# Varying a nanobody against a carboxypeptidase regulatory-like domain

The target is a carboxypeptidase regulatory-like domain from Burkholderiales. Its binding site consists mostly of beta strands, with a short loop alongside, and the binder is a 115-residue nanobody.

Target sequence: MFSTHHALRRGALIGALAIGFLSPGLSQAAEVHHSGDVSYACGGVGEDNLKALQAMAPRFNLGFWMVEGPQGAYLANVPIQVKHEGKTVAAFTADGPLCYLKVPSGSYTIEGTHRQQKQSITVQTGNKNAYLRWTQ

Starting nanobody: QVQLQESGGGLVQAGGSLRLSCAVSGIAVSELDMYWYRQAPGKQRELVAIILSNGTIMYADSAKGRFTISRDNTKNTVYLQMDNLKPEDTAVYYCNAYYNNDQYWGQGTQVTVSS

Predicted complex (target, then binder):
Amino acid sequence: MFSTHHALRRGALIGALAIGFLSPGLSQAAEVHHSGDVSYACGGVGEDNLKALQAMAPRFNLGFWMVEGPQGAYLANVPIQVKHEGKTVAAFTADGPLCYLKVPSGSYTIEGTHRQQKQSITVQTGNKNAYLRWTQ
Amino acid sequence: QVQLQESGGGLVQAGGSLRLSCAVSGIAVSELDMYWYRQAPGKQRELVAIILSNGTIMYADSAKGRFTISRDNTKNTVYLQMDNLKPEDTAVYYCNAYYNNDQYWGQGTQVTVSS
Repeated sequence: MFSTHHALRRGALIGALAIGFLSPGLSQAAEVHHSGDVSYACGGVGEDNLKALQAMAPRFNLGFWMVEGPQGAYLANVPIQVKHEGKTVAAFTADGPLCYLKVPSGSYTIEGTHRQQKQSITVQTGNKNAYLRWTQ
Repeated sequence: QVQLQESGGGLVQAGGSLRLSCAVSGIAVSELDMYWYRQAPGKQRELVAIILSNGTIMYADSAKGRFTISRDNTKNTVYLQMDNLKPEDTAVYYCNAYYNNDQYWGQGTQVTVSS
């Protein structure tokens, strides 16, 4: 379910398969996915992945980070539910600490589950730097 | 009062199958976001599968392709079908539910997979 980087972390350590000398620039694009009427892109595991994702920010109108603890440690593999007017309009597992969404203008509640705790924030479209935070 | 009760655990040989049940009382199961977790000895509790109130399903990587979550609204029960079981699937399995901001847990059911 989660990102190729996470699921293949041991394979990526072996590294030889991704002899990515043919893929500089090819992997800069984060994958855009769809859940209902919502387009989304998540990632940010590793500096290059994060930069590639953030370069796509103009294509989206809502964004949030997933962090825990007082130091703001980045999370991955967070199940997400996006709600509008009390109804779920998208659901997906975030494979890195940053997600961007393209949604109709309005107010959205982002719910995530981490360490058996559900947390939520309400975000207006236009805000691409909201934070969903777990206190542990 | 919302209550969750797991059943269906037991001893099974590797390669075998079990179906866990989570019976829900006090609320219609369709109103809940339902989760399966497991905890092996000496390990942290980990997420296995989710079925949201709207029916959307998500799996942890360890469960994909082998486990299936489902819901029967007439029996008010969520199931976890576990196929091709491995010794590393040995754990106590817990169902968990959210309704609004409240969280509910079952007592757990033991699954033991022998080689």

All structures and outcomes here are computed predictions, and none comes from a laboratory assay. Residues are numbered sequentially along each chain, not by an antibody scheme.

In the starting model, the nanobody's first binding loop, CDR1, meets target Gln81, Thr113 and Lys118. CDR2 lies against target Pro79, Gln81, Ala91 and Phe92. CDR3 reaches target Gln116 and Lys118, and the nanobody's framework also touches Gln116.

Each round makes one substitution in the nanobody and compares the result with the reference, the best design so far.

## Round 1: asparagine in place of Gln103

With asparagine in place of Gln103, the nanobody ranks far lower than the starting design. This CDR3 glutamine hydrogen-bonds to the backbone of target Gln116. Asparagine has the same amide on a side chain one carbon shorter, so it may fall short, though the variant yields no reliable binding pose to check.

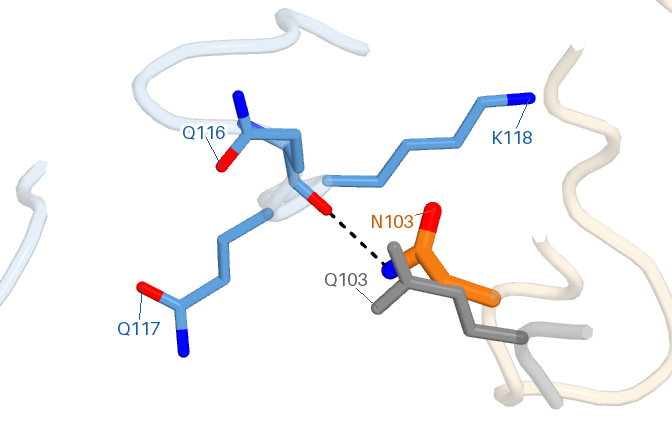
Asparagine (orange) in place of Gln103 (gray), with target Gln116, Gln117 and Lys118 in blue. In every panel, a dashed line is a polar contact in that particular model; only those that persist from model to model count as bonds in the text.

## Round 2: aspartate in place of Gln103

Aspartate in place of Gln103 is predicted to be very harmful, and the nanobody's placement becomes uncertain. Aspartate is as short as asparagine and normally cannot donate a side-chain hydrogen bond. Either feature could cost it the link to the backbone of target Gln116.

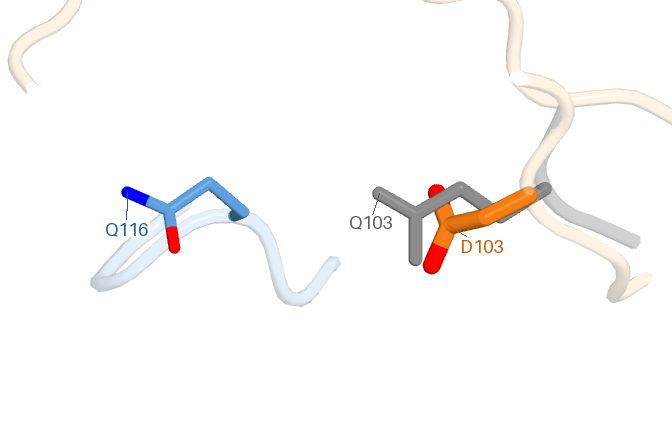
Aspartate in place of Gln103, overlaid on the reference pose beside target Gln116.

## Round 3: serine in place of Tyr35

Putting serine in place of Tyr35 sends the design far down the ranking. The CDR1 tyrosine both rests against target Thr113 and hydrogen-bonds to it. Serine keeps a hydroxyl but loses the ring that holds it out toward the target, which may be why no dependable pose emerges.

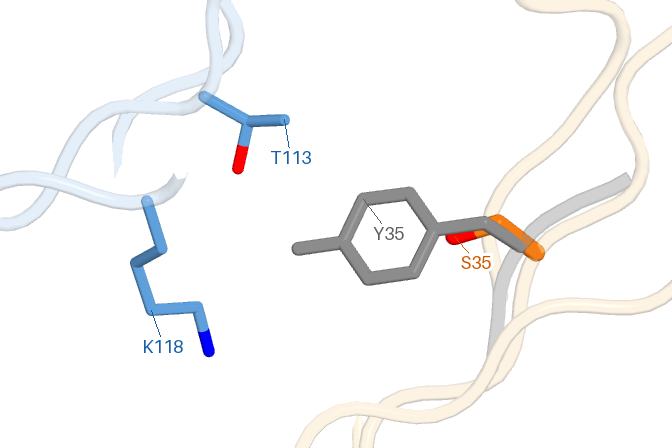
Serine in place of Tyr35, overlaid on the reference pose with target Thr113 and Lys118.

## Round 4: tyrosine in place of Thr56

Tyrosine in place of Thr56 ranks far lower. The small CDR2 threonine sits against target Ala91, whereas the variant cannot be placed with confidence. A plausible reading is that this spot has too little room for an aromatic ring.

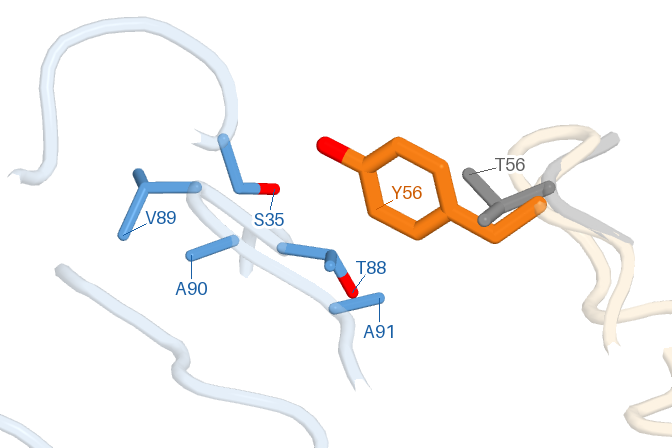
Tyrosine in place of Thr56, overlaid on the reference pose near target Ser35 and Thr88 through Ala91.

## Round 5: aspartate in place of Tyr98

A steep drop in rank follows from aspartate in place of Tyr98. This CDR3 tyrosine lies against target Lys118 and hydrogen-bonds to the backbone of target Gln116 and Lys118. An acid could in principle pair with the lysine, but the variant has no trustworthy pose, suggesting that charge cannot stand in for the ring.

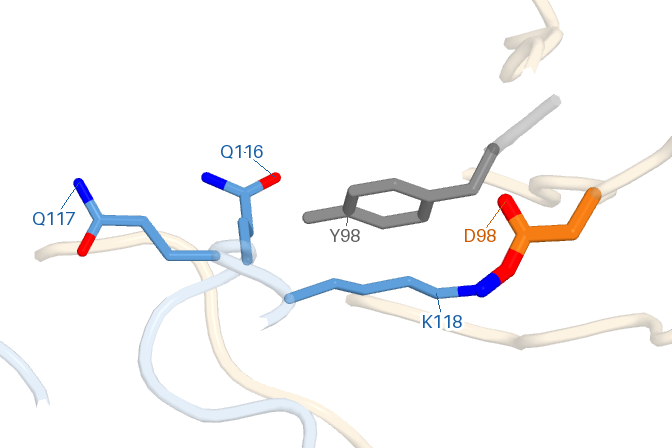
Aspartate in place of Tyr98, with target Gln116, Gln117 and Lys118.

## Round 6: tryptophan in place of Tyr98

Tryptophan in place of Tyr98 ranks higher, and this design becomes the reference. The tyrosine's hydrogen bonds to the target backbone disappear, but the larger ring now covers target Gln117 as well as Lys118. Broad aromatic packing appears to be worth more here than those bonds.

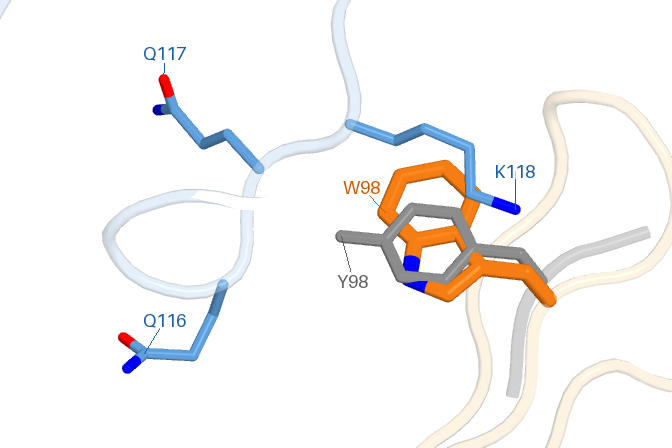
Tryptophan in place of Tyr98, with target Gln116, Gln117 and Lys118.

## Round 7: leucine in place of Tyr99

Leucine in place of Tyr99 is predicted to be harmless, ranking about level with the reference. Neither side chain keeps up a contact with the target, which probably explains the tolerance at this CDR3 position. The substitution is not carried forward.

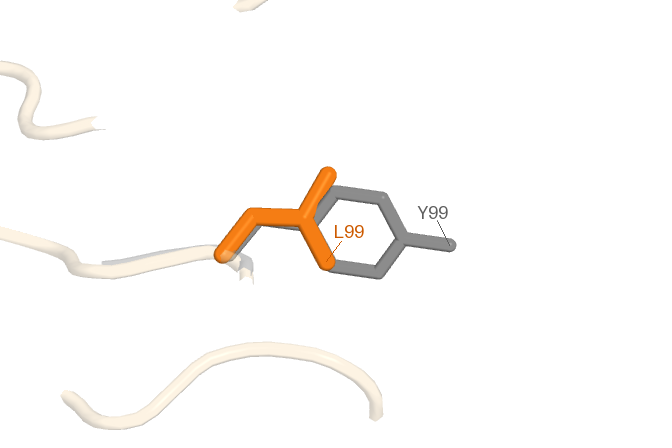
Leucine in place of Tyr99, with the earlier nanobody overlaid on the new pose and no target residue near enough to draw.

## Round 8: proline in place of Ile57

With proline in place of Ile57, the design ranks higher and takes over as the reference. Neither residue has a lasting contact with the target, and the neighboring binder Thr56 loses its contact with target Ala91. The contacts therefore do not explain the gain. Proline restricts the backbone and might steady CDR2 in a useful shape.

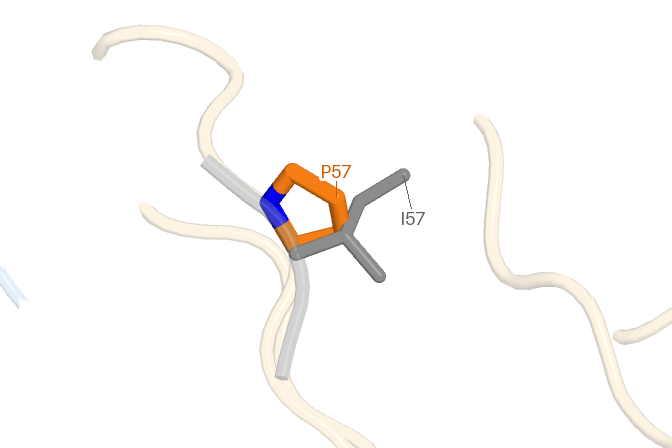
Proline in place of Ile57, with no target residue close enough to show.

## Round 9: tyrosine in place of Leu52

The ranking is essentially unchanged by tyrosine in place of Leu52, so the reference keeps its leucine. The tyrosine preserves this CDR2 position's contact with target Gln81 and also reaches target Ala91. Elsewhere, binder Asn54 now meets target Thr88, and binder Met58 meets target Thr93. Added contacts do not necessarily improve a prediction.

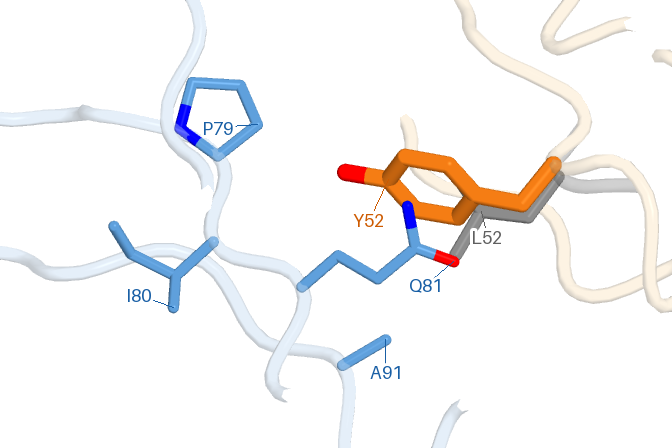
Tyrosine in place of Leu52, with target Pro79, Ile80, Gln81 and Ala91.

## Round 10: glutamate in place of Trp98

Glutamate in place of Trp98 ranks far below the reference. It removes the ring that lies over target Gln117 and Lys118, and leaves the binding pose in doubt. Both acids have now fared badly here despite the nearby lysine, which supports a need for aromatic surface.

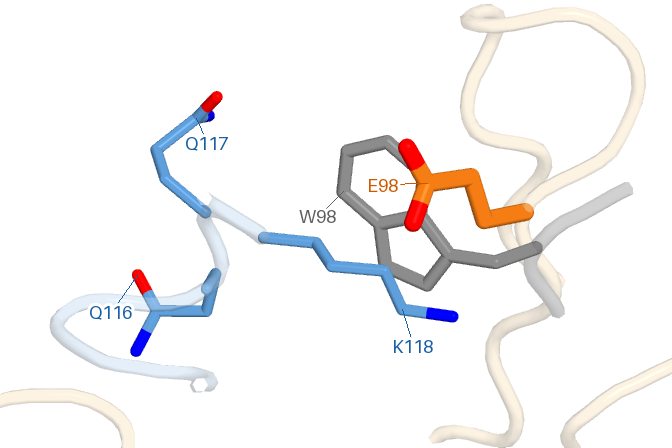
Glutamate in place of Trp98, overlaid on the reference pose with target Gln116, Gln117 and Lys118.

## Round 11: isoleucine in place of Met58

Isoleucine in place of Met58 is predicted to be severely harmful. In the reference, this CDR2 methionine settles onto a hydrophobic patch formed by target Pro79, Ala91 and Phe92, but the variant finds no convincing fit. Isoleucine is also hydrophobic, so its shorter, branched shape is the likelier problem.

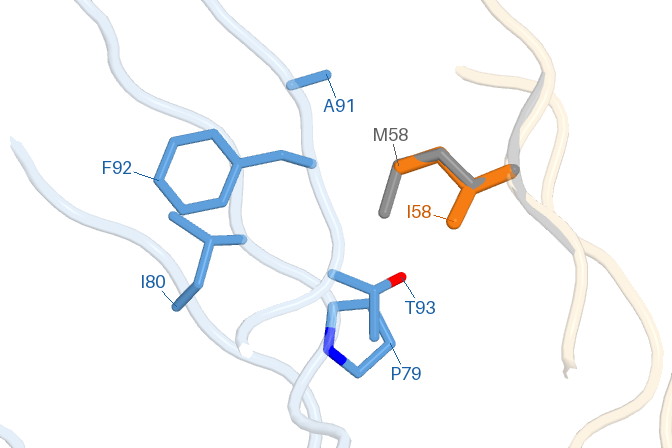
Isoleucine in place of Met58, overlaid on the reference pose near target Pro79, Ala91 and Phe92.

## Round 12: tryptophan in place of Tyr35

The design with tryptophan in place of Tyr35 ranks much lower, and its position on the target is unresolved. Tryptophan is aromatic, but it is bulkier and lacks the hydroxyl for bonding to target Thr113. The exchange that helps at binder position 98 seems to spoil a more exact fit here.

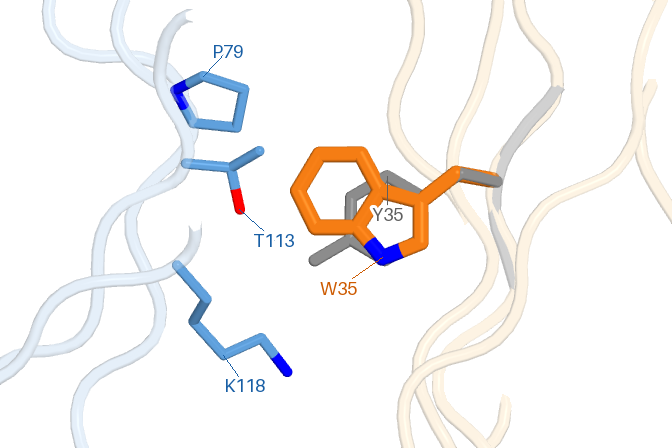
Tryptophan in place of Tyr35, overlaid on the reference pose with target Pro79, Thr113 and Lys118.

## Round 13: alanine in place of Leu32

Alanine in place of Leu32 is predicted to be helpful, and it joins Trp98 and Pro57 in the reference. Neither residue at this CDR1 position consistently touches the target, although binder Asn54 gains a contact with target Thr88. The smaller side chain may let the loops settle differently. That same contact appears in round 9 without a gain, so it is at best a partial explanation.

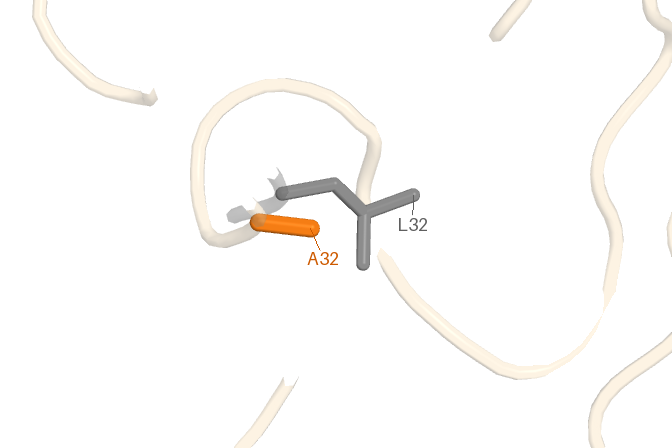
Alanine in place of Leu32, with no target residue within drawing range.

## Round 14: threonine in place of Met58

Threonine in place of Met58 lowers the rank sharply and gives no reliable pose. Like isoleucine, threonine branches close to the backbone, and it is also smaller and more polar. Both results suggest that spanning target Pro79, Ala91 and Phe92 takes a long, flexible, nonpolar side chain.

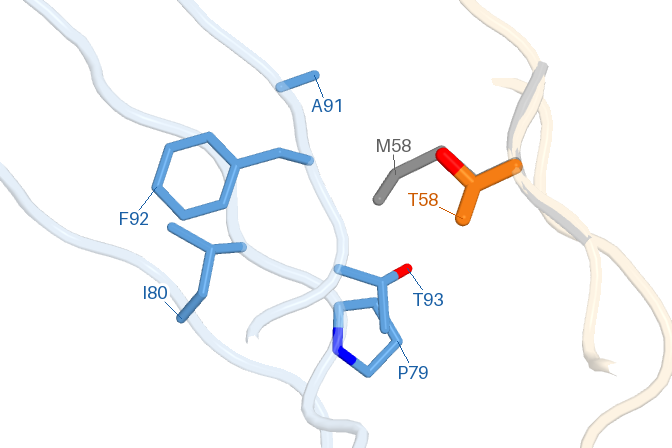
Threonine in place of Met58, overlaid on the reference pose near target Pro79, Ala91 and Phe92.

## Round 15: asparagine in place of Gln103

Tried on the current reference, asparagine in place of Gln103 ranks lower and is not kept. The hydrogen bond to the backbone of target Gln116 is lost, and asparagine only grazes that residue and target Gln117, consistent with insufficient reach. The penalty is milder than in round 1, perhaps because the substitutions adopted since then help hold the complex together.

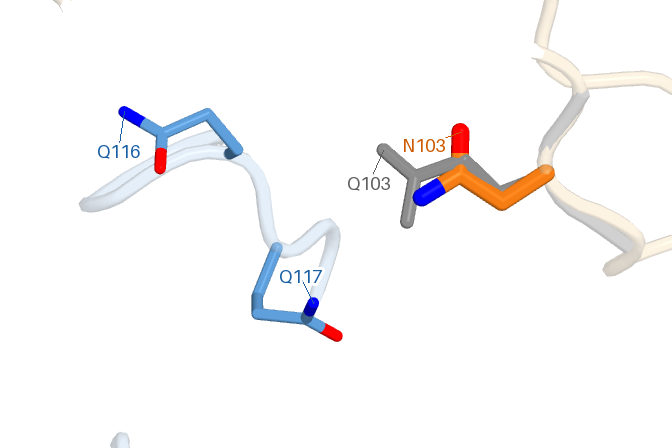
Asparagine in place of Gln103, with target Gln116 and Gln117.

## Round 16: threonine in place of Asp33

Threonine in place of Asp33 is predicted to do great harm. The CDR1 aspartate forms a salt bridge with target Lys118 and a hydrogen bond with target Gln81, while sitting near the like charge of target Glu111. A neutral residue should ease that repulsion, yet the variant has no well-defined pose. The aspartate's favorable interactions apparently outweigh its cost.

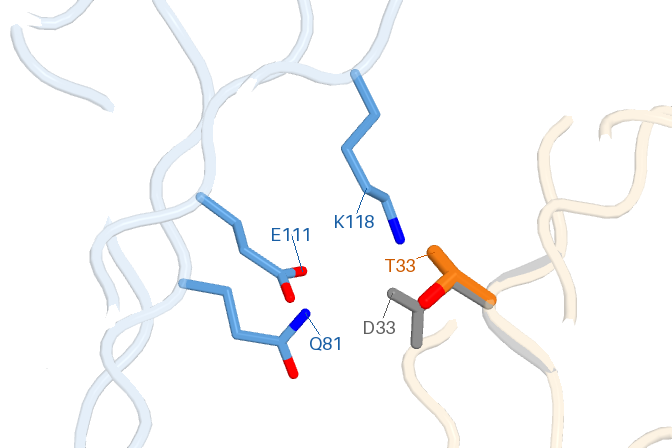
Threonine in place of Asp33, overlaid on the reference pose with target Gln81, Glu111 and Lys118.

## Round 17: asparagine in place of Tyr35

With asparagine in place of Tyr35, the nanobody ranks far lower and cannot be positioned reliably. Asparagine can form hydrogen bonds, but it has neither tyrosine's length nor a ring to lay against target Thr113. Together with serine and tryptophan, it suggests that this position needs both a ring of the right size and its hydroxyl.

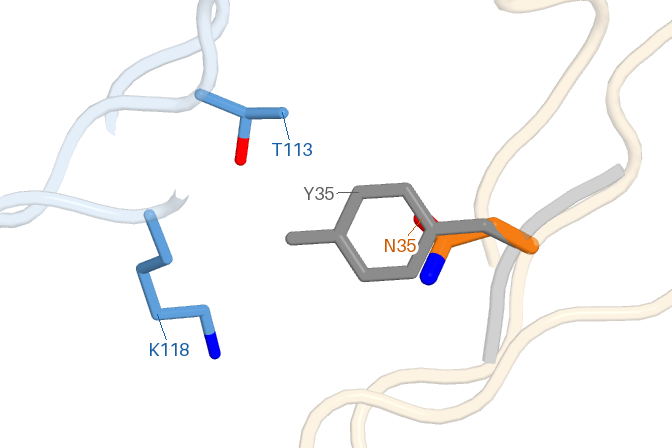
Asparagine in place of Tyr35, overlaid on the reference pose with target Thr113 and Lys118.

## The final design: Ala32, Pro57 and Trp98

The best design is the reference from round 13, with alanine in place of Leu32, proline in place of Ile57 and tryptophan in place of Tyr98. It ranks far higher than the start, and its interface is predicted with confidence.

Final nanobody: QVQLQESGGGLVQAGGSLRLSCAVSGIAVSEADMYWYRQAPGKQRELVAIILSNGTPMYADSAKGRFTISRDNTKNTVYLQMDNLKPEDTAVYYCNAWYNNDQYWGQGTQVTVSS

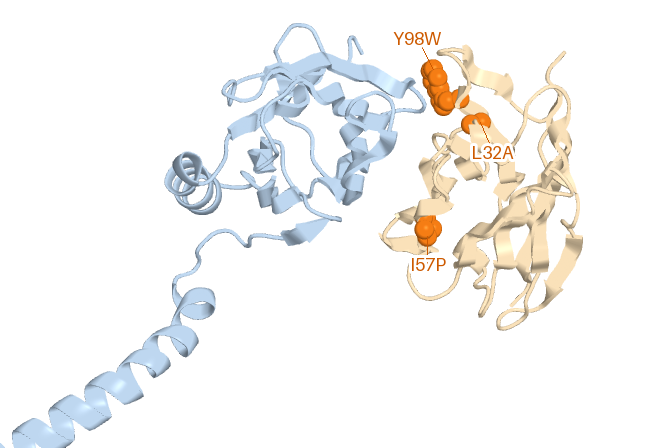
The whole final complex, with the target in pale blue, the nanobody in pale orange and the substituted side chains Ala32, Pro57 and Trp98 as orange spheres.

## What this target wants from a binder

Around the target's loop, the predictions favor a large aromatic at binder position 98, with tryptophan ahead of tyrosine, to cover target Gln117 and Lys118. They also favor glutamine at binder position 103, long enough to hydrogen-bond to the backbone of target Gln116. The binder's framework residues Tyr37, Arg45 and Trp105 contact that same glutamine, though their importance is untested.

Along the strands, the preferred binder residues are Asp33 to pair with target Lys118 and Gln81, Tyr35 to pack against and hydrogen-bond to target Thr113, and a flexible Met58 over target Pro79, Ala91 and Phe92. Binder positions 52 and 99 accept either leucine or tyrosine. Ala32 and Pro57 are favored in the binder without steady target contacts, possibly through loop shape.

The predictions argue against acids at binder position 98, shorter side chains at 103, branching near the backbone at 58, a bulky ring at 56 and loss of the charge at 33. They also disfavor serine, asparagine and tryptophan at 35. Where a side chain carries this interface, even a close chemical relative can rank far lower, so length and shape deserve as much attention as chemical class.